# Fitting a minibinder to a phage head-to-tail adaptor

This site on a Caudoviricetes head-to-tail adaptor mixes oily side chains with charged groups and exposed backbone. A binder has to cover the oily patches while giving polar groups something in exchange for the water they lose.

The target sequence: MVEVEDSILKTTKKALNLPADYTAFDQDIIMHINSVFFTLEQLGLGPVGGGFTITGDEETWADYMGIDKYNAVRSYMYLQVRILFDPPTSSFALEALKQQAKEWEWRLNVYIESKPKGVTNV

The starting minibinder, 93 residues long: SNKITSEEAHEITEDLYSGKDDKEVIEVLKKYEKQIDLLAAQFKNGEVPEDEGALYILLLHLQGLLALKAKKGGEYAKDPIFVKFLKEFNEIN

Predicted structure:
Amino acid sequence: MVEVEDSILKTTKKALNLPADYTAFDQDIIMHINSVFFTLEQLGLGPVGGGFTITGDEETWADYMGIDKYNAVRSYMYLQVRILFDPPTSSFALEALKQQAKEWEWRLNVYIESKPKGVTNV
Amino acid sequence: SNKITSEEAHEITEDLYSGKDDKEVIEVLKKYEKQIDLLAAQFKNGEVPEDEGALYILLLHLQGLLALKAKKGGEYAKDPIFVKFLKEFNEIN
Repeated sequence: MVEVEDSILKTTKKALNLPADYTAFDQDIIMHINSVFFTLEQLGLGPVGGGFTITGDEETWADYMGIDKYNAVRSYMYLQVRILFDPPTSSFALEALKQQAKEWEWRLNVYIESKPKGVTNV
Repeated sequence: SNKITSEEAHEITEDLYSGKDDKEVIEVLKKYEKQIDLLAAQFKNGEVPEDEGALYILLLHLQGLLALKAKKGGEYAKDPIFVKFLKEFNEIN
């Protein structure tokens, strides 16, 4: 069984093709990650009381969602942070990416509406 | 190797992002046809770990571009490589 990295920052950096030890952009990436968590909170995800943020590489997806992790959340994070951090310069490519982001928001809303309240709380 | 790497996925994604029209996108699909085939196979077989975000980004980007182009139609929607990948990536869930 392959061990899967669960750090929110490290996994997001990997999706951006940034080495784990290259920290020059970490604060910018953290800001974008936290912006996406705010969006996810508006959709109805996250701990009771809201306000989940990261400050470094120690916070994990398990910290955010507990044991009931849904891959759509990770994919949404990676997609949105890519758009915020290093958007495509082609309007054709950017439009395609934004349409996929809308698709994933729809999937997240369906997922959220199907969950009993409190399942995503820490 | 029989699997696409994160570095290869990122390279393909960046070339797709540089595409300005259908012709440039088709050229990228042809250039990386083998790697894109491997990507599709990895996802169909459940072989992509959750922390391989670059592979997920490439999958999402390809699905979005293929779907957008299929909706718009045009001369390049008939290209054999476009038709191939549209079918192939529609089989991934």

All structures and verdicts on binding here are computed, not measured. Each variant makes its replacements in the binder and is compared with the best design so far.

## 1. G19V+A54Q

Loop residue Gly19 hydrogen-bonds through its backbone to target Ser90, while Ala54, in helix 3, grazes target Lys14 and Ala15. The pair is predicted to be highly advantageous and is carried forward.

Val19 keeps the bond and meets target Phe92. Gln54 reaches target Asn17 and hydrogen-bonds to the backbone of Lys14 and Ala15, while binder Tyr17 gains backbone bonds to target Thr89. Either replacement could be responsible.

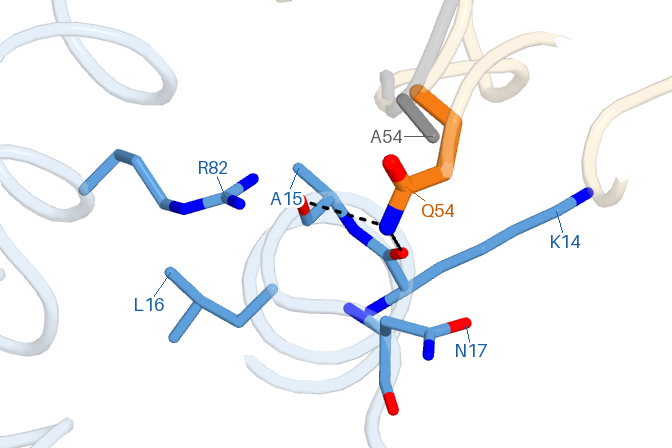
A54Q near target Lys14, Ala15 and Asn17, with the old side chain gray, the new one orange and target residues blue. Dashes in these pictures mark polar contacts in a single prediction; the text goes by what most predictions agree on, which may be fewer bonds.

## 2. H10M+N93M

His10, in helix 1, hydrogen-bonds to target Asn17; the terminal Asn93 hardly reaches target Arg107. The ranking is about the same, so neither replacement is kept. Met10 still touches Asn17, suggesting that the hydrogen bond is dispensable, and Met93 stays peripheral.

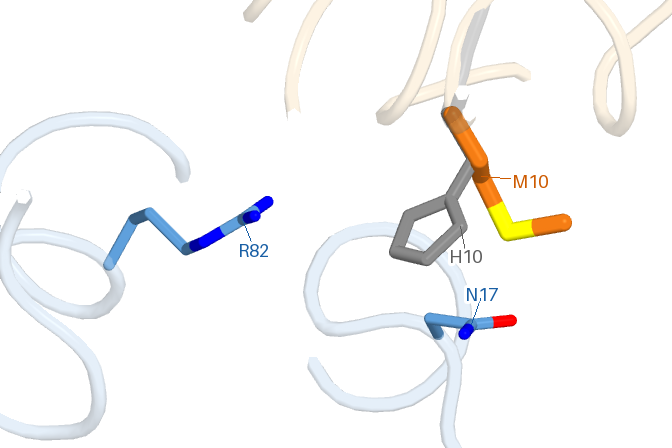
H10M beside target Asn17 and Arg82.

## 3. Y17L

Tyr17, in helix 1, hydrogen-bonds to target Arg82 and lines the target's Asp86–Ser90 stretch, bonding to its backbone. Leucine ranks lower and is dropped. It touches target Pro88 and Leu97 but loses the hydrogen bonds, which may matter in this version of the binder.

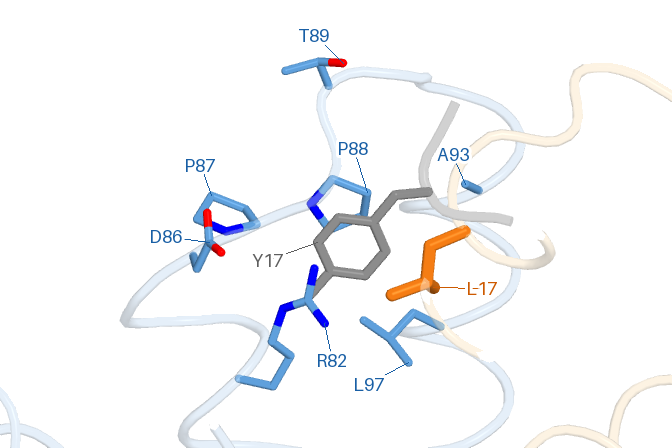
Y17L among target Arg82, Pro88, Thr89 and Leu97.

## 4. L60N

Leu60, in helix 3, nestles among target Ser75, Leu79, Gln100 and Trp104. Asparagine is expected to hurt badly, so leucine stays. Asn60 still touches Leu79 and hydrogen-bonds to Trp104, but a small polar amide probably fills this largely oily hollow poorly.

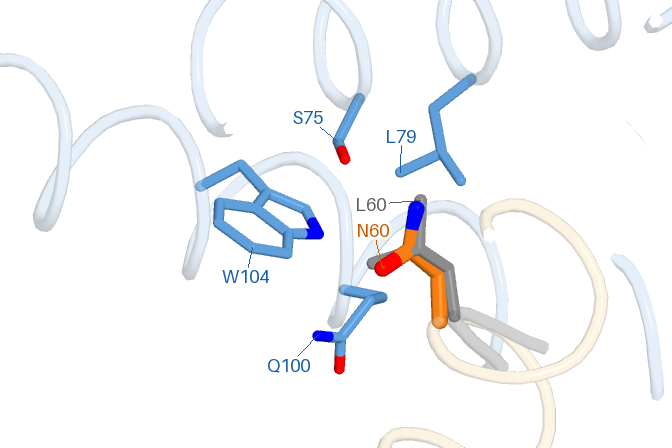
L60N among target Ser75, Leu79, Gln100 and Trp104.

## 5. G64H+N93K

Gly64, in helix 3, skims target Ala96 and Gln100, as binder Asn93 does target Arg107. The variant ranks far lower and is discarded. It cannot be placed reliably on the target, so its contacts are unknown. Histidine may be too bulky where glycine fits, though its effect is not isolated.

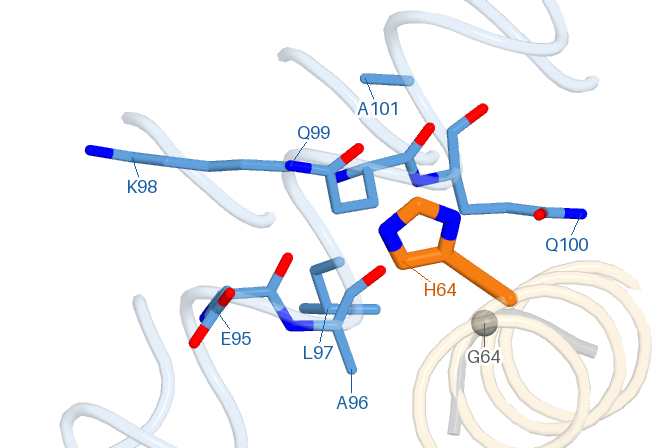
G64H overlaid on the earlier design's pose, near target Ala96 and Gln100.

## 6. H61S

His61, in helix 3, rests against target Leu97. Serine is expected to help greatly, and this becomes the best design so far.

Ser61 scarcely reaches Leu97, and binder Tyr17 and Val19 lose some contacts, so the contacts do not explain the gain. Perhaps a smaller residue relieves crowding or avoids the cost of burying a polar ring.

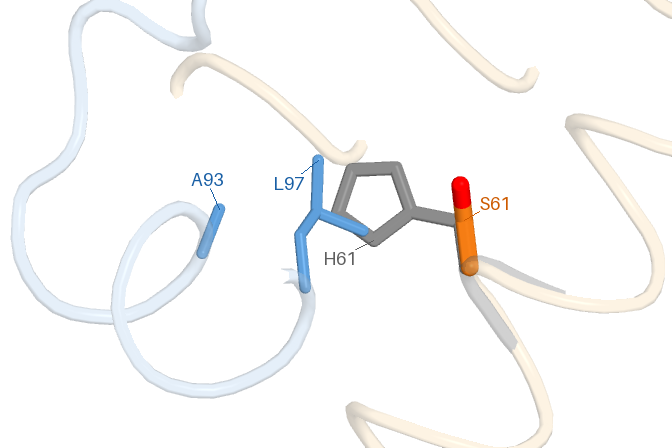
H61S beside target Ala93 and Leu97.

## 7. L60I

Binder Leu60, touching target Ser75, Leu79, Gln100 and Trp104, becomes its isomer. The swap is predicted to be damaging and is not kept. Ile60 has the same neighbours, although binder Tyr56 loses target Tyr78. Branching nearer the backbone may suit the hollow, or the helix, less well.

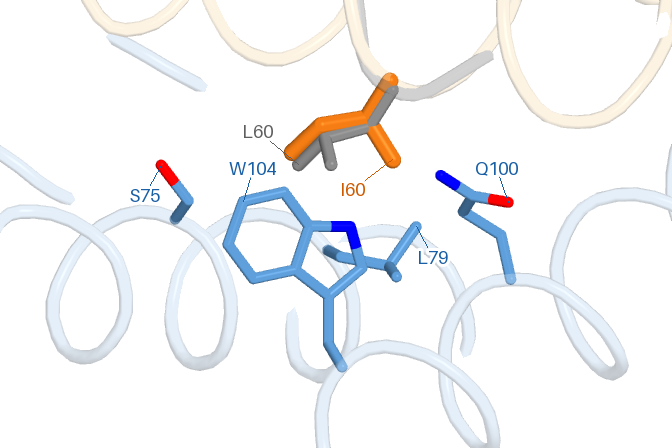
L60I with target Ser75, Leu79, Gln100 and Trp104.

## 8. Q54S+L60K

Binder Gln54 hydrogen-bonds to target Asn17 and the Lys14 backbone, while binder Leu60 occupies the hollow beside target Trp104. This pair ranks far lower and is dropped. No dependable bound arrangement emerges. Lysine would plausibly bury a charge, and serine may be too short for glutamine's bonds; the two effects cannot be separated.

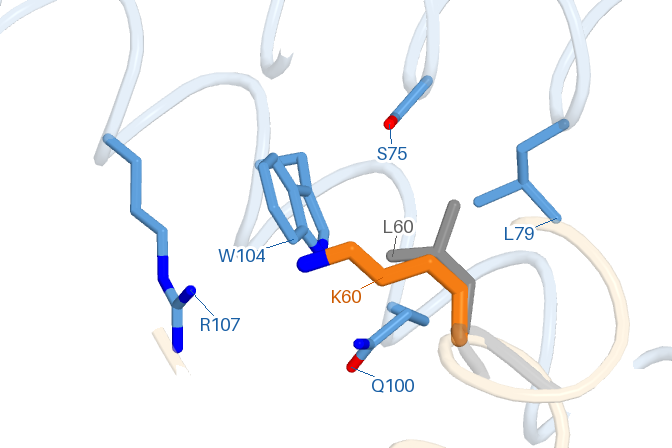
L60K overlaid on the earlier design's pose, near target Leu79, Trp104 and Arg107.

## 9. L68F

Leu68, in helix 3, lies against target Phe92, Glu95 and Ala96. Phenylalanine is predicted to be tolerated but is not adopted. The ring adds target Gln99, while binder Lys72 loses its salt bridge to target Glu95, so gains and losses may cancel.

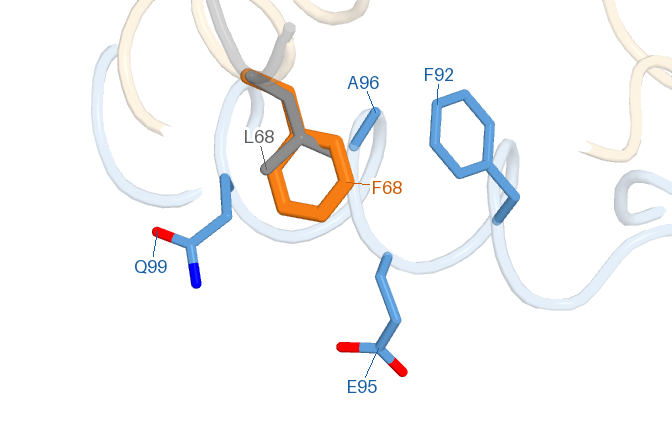
L68F against target Phe92, Glu95, Ala96 and Gln99.

## 10. E14I+E52I

Glu14, in helix 1, and Glu52, in a loop, form salt bridges with target Arg82 and Lys14, respectively. Replacing both is predicted to be severely damaging, and the glutamates stay. Neither isoleucine holds a lasting target contact. Lost charge pairing is the likely cause, though each bridge's share is unknown.

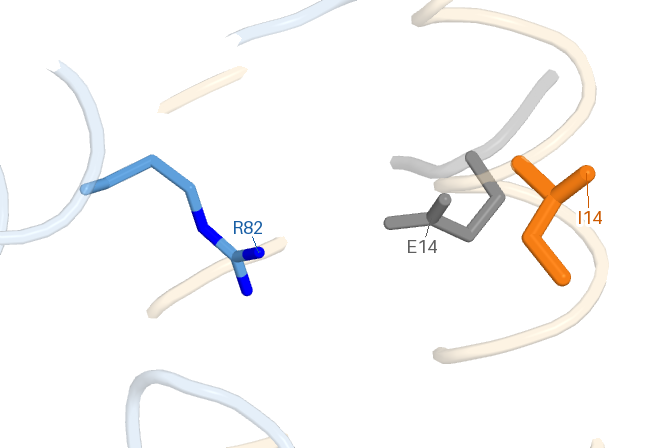
E14I beside target Arg82.

## 11. L60F

Binder Leu60, between target Ser75, Leu79, Gln100 and Trp104, gives way to an aromatic ring. The variant ranks lower and is set aside. Phe60 loses Gln100 while keeping the others, suggesting that shape matters here as well as oiliness.

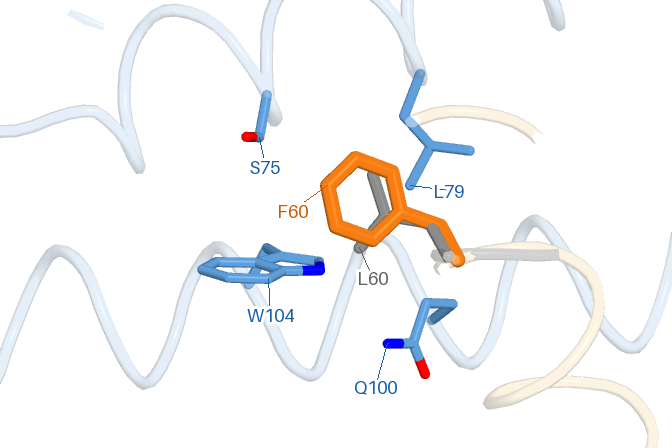
L60F among target Ser75, Leu79, Gln100 and Trp104.

## 12. S18T

Ser18, ending helix 1, only brushes target Thr89 and Ser90. The ranking hardly moves, and serine remains. Threonine's contact is equally faint, so its extra methyl group apparently finds little to cover.

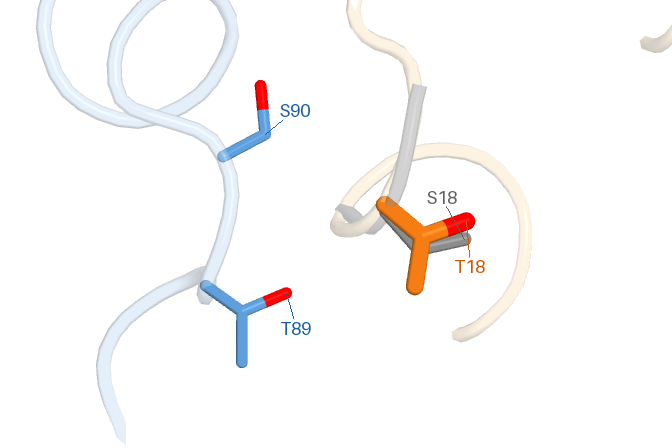
S18T near target Thr89 and Ser90.

## 13. Y17L+Q54M

Binder Tyr17 touches target Arg82, Pro88 and Leu97 and makes backbone bonds to Thr89 and Ser90. Binder Gln54 bonds to target Lys14 and Asn17. Together the replacements are predicted to be tolerated, though neither is kept.

Those hydrogen bonds disappear, but Leu17 meets target Pro88, Ala93 and Leu97, and Met54 covers target Ala15 and Asn17. Since Y17L alone ranks lower in variant 3, either Met54 or the Ser61 now present may offset its cost.

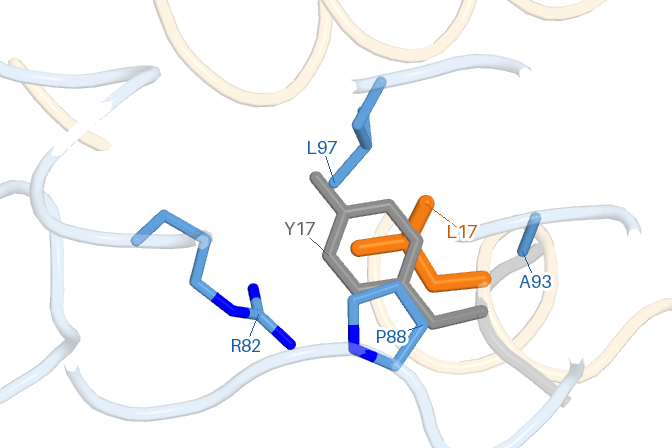
Y17L among target Arg82, Pro88, Ala93 and Leu97.

## 14. E50F+E52W

The binder's loop glutamates Glu50 and Glu52 pair with target Arg74 and Lys14, respectively. The aromatic substitutes are expected to hurt and are dropped. Phe50 still touches target Asn71 and Arg74, but Trp52 finds no stable partner. Added bulk probably cannot repay the lost salt bridges.

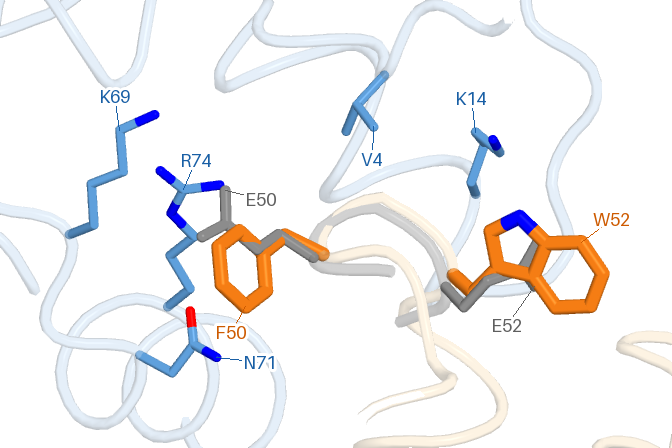
E50F+E52W near target Lys14, Asn71 and Arg74.

## 15. S18N+V19Y

Binder Ser18 lightly meets target Thr89 and Ser90, and the backbone of binder Val19 bonds to Ser90. This variant ranks about level, leaving the best design so far unchanged. Asn18 gains a hydrogen bond to Thr89 while Tyr19 loses the one to Ser90, possibly an even trade.

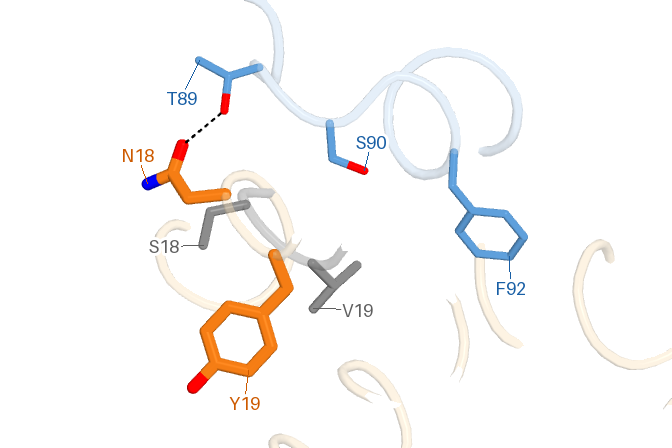
S18N+V19Y beside target Thr89, Ser90 and Phe92.

## 16. D51N+I57L

Loop residue Asp51 pairs with target Lys14 and bonds to the target's Glu5 backbone. Ile57, in helix 3, touches target Ala15, Tyr78 and Arg82. The change is predicted to be neutral and is not retained.

Asn51 keeps only a contact with target Val4, and Leu57 settles against target Leu79 and Arg82. Binder Glu52 may be enough to satisfy Lys14.

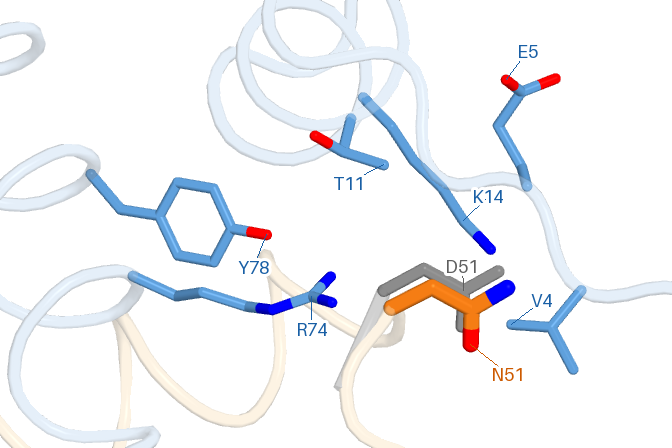
D51N near target Val4, Glu5 and Lys14.

## 17. Y56H+Q63V

In helix 3, Tyr56 leans on target Tyr78 and Gln63 hydrogen-bonds to target Gln100. The pair ranks lower and is not kept. His56 retains Tyr78 and bonds to target Ser75, whereas Val63 touches Gln100 without bonding. The smaller ring, the lost amide or valine's poor fit to helices could each contribute.

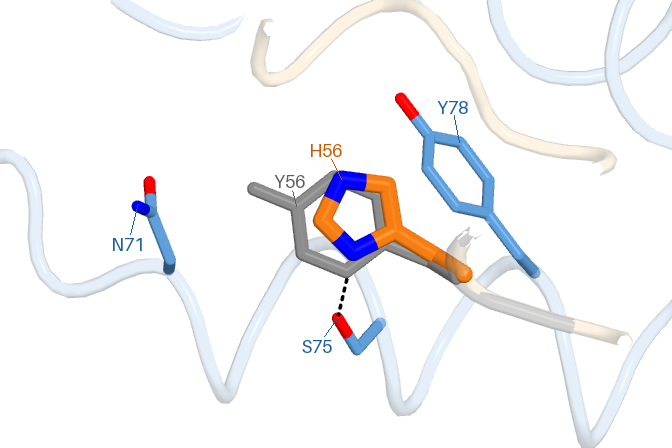
Y56H near target Asn71, Ser75 and Tyr78.

## What this target wants

The best design overall is variant 6, carrying G19V+A54Q+H61S. It ranks far higher than the start, and its interface is predicted with confidence.

Its sequence: SNKITSEEAHEITEDLYSVKDDKEVIEVLKKYEKQIDLLAAQFKNGEVPEDEGQLYILLLSLQGLLALKAKKGGEYAKDPIFVKFLKEFNEIN

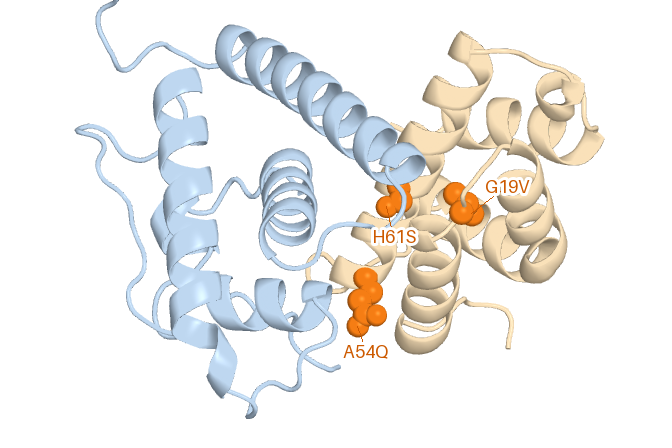
The final complex, with the target pale blue, the binder pale orange and side chains that differ from the start as orange spheres.

The predictions favor leucine at binder position 60, against target Leu79 and Trp104, over polar, aromatic or differently branched alternatives. Nearby they favor small residues: serine at 61 and, less certainly, glycine at 64.

Around that core, they favor acidic side chains at 14, 50 and 52, facing target Arg82, Arg74 and Lys14, although these were only tested in pairs. Binder Tyr17, Val19 and Gln54 supply hydrogen bonds and close packing, with some alternatives tolerated, and Tyr56 and Gln63 are best kept together. Positions 10, 18, 51, 57 and 68 appear more forgiving.

The changes to avoid, by these predictions, are polarity or extra bulk at the core and the exchange of charge pairs for oily surface.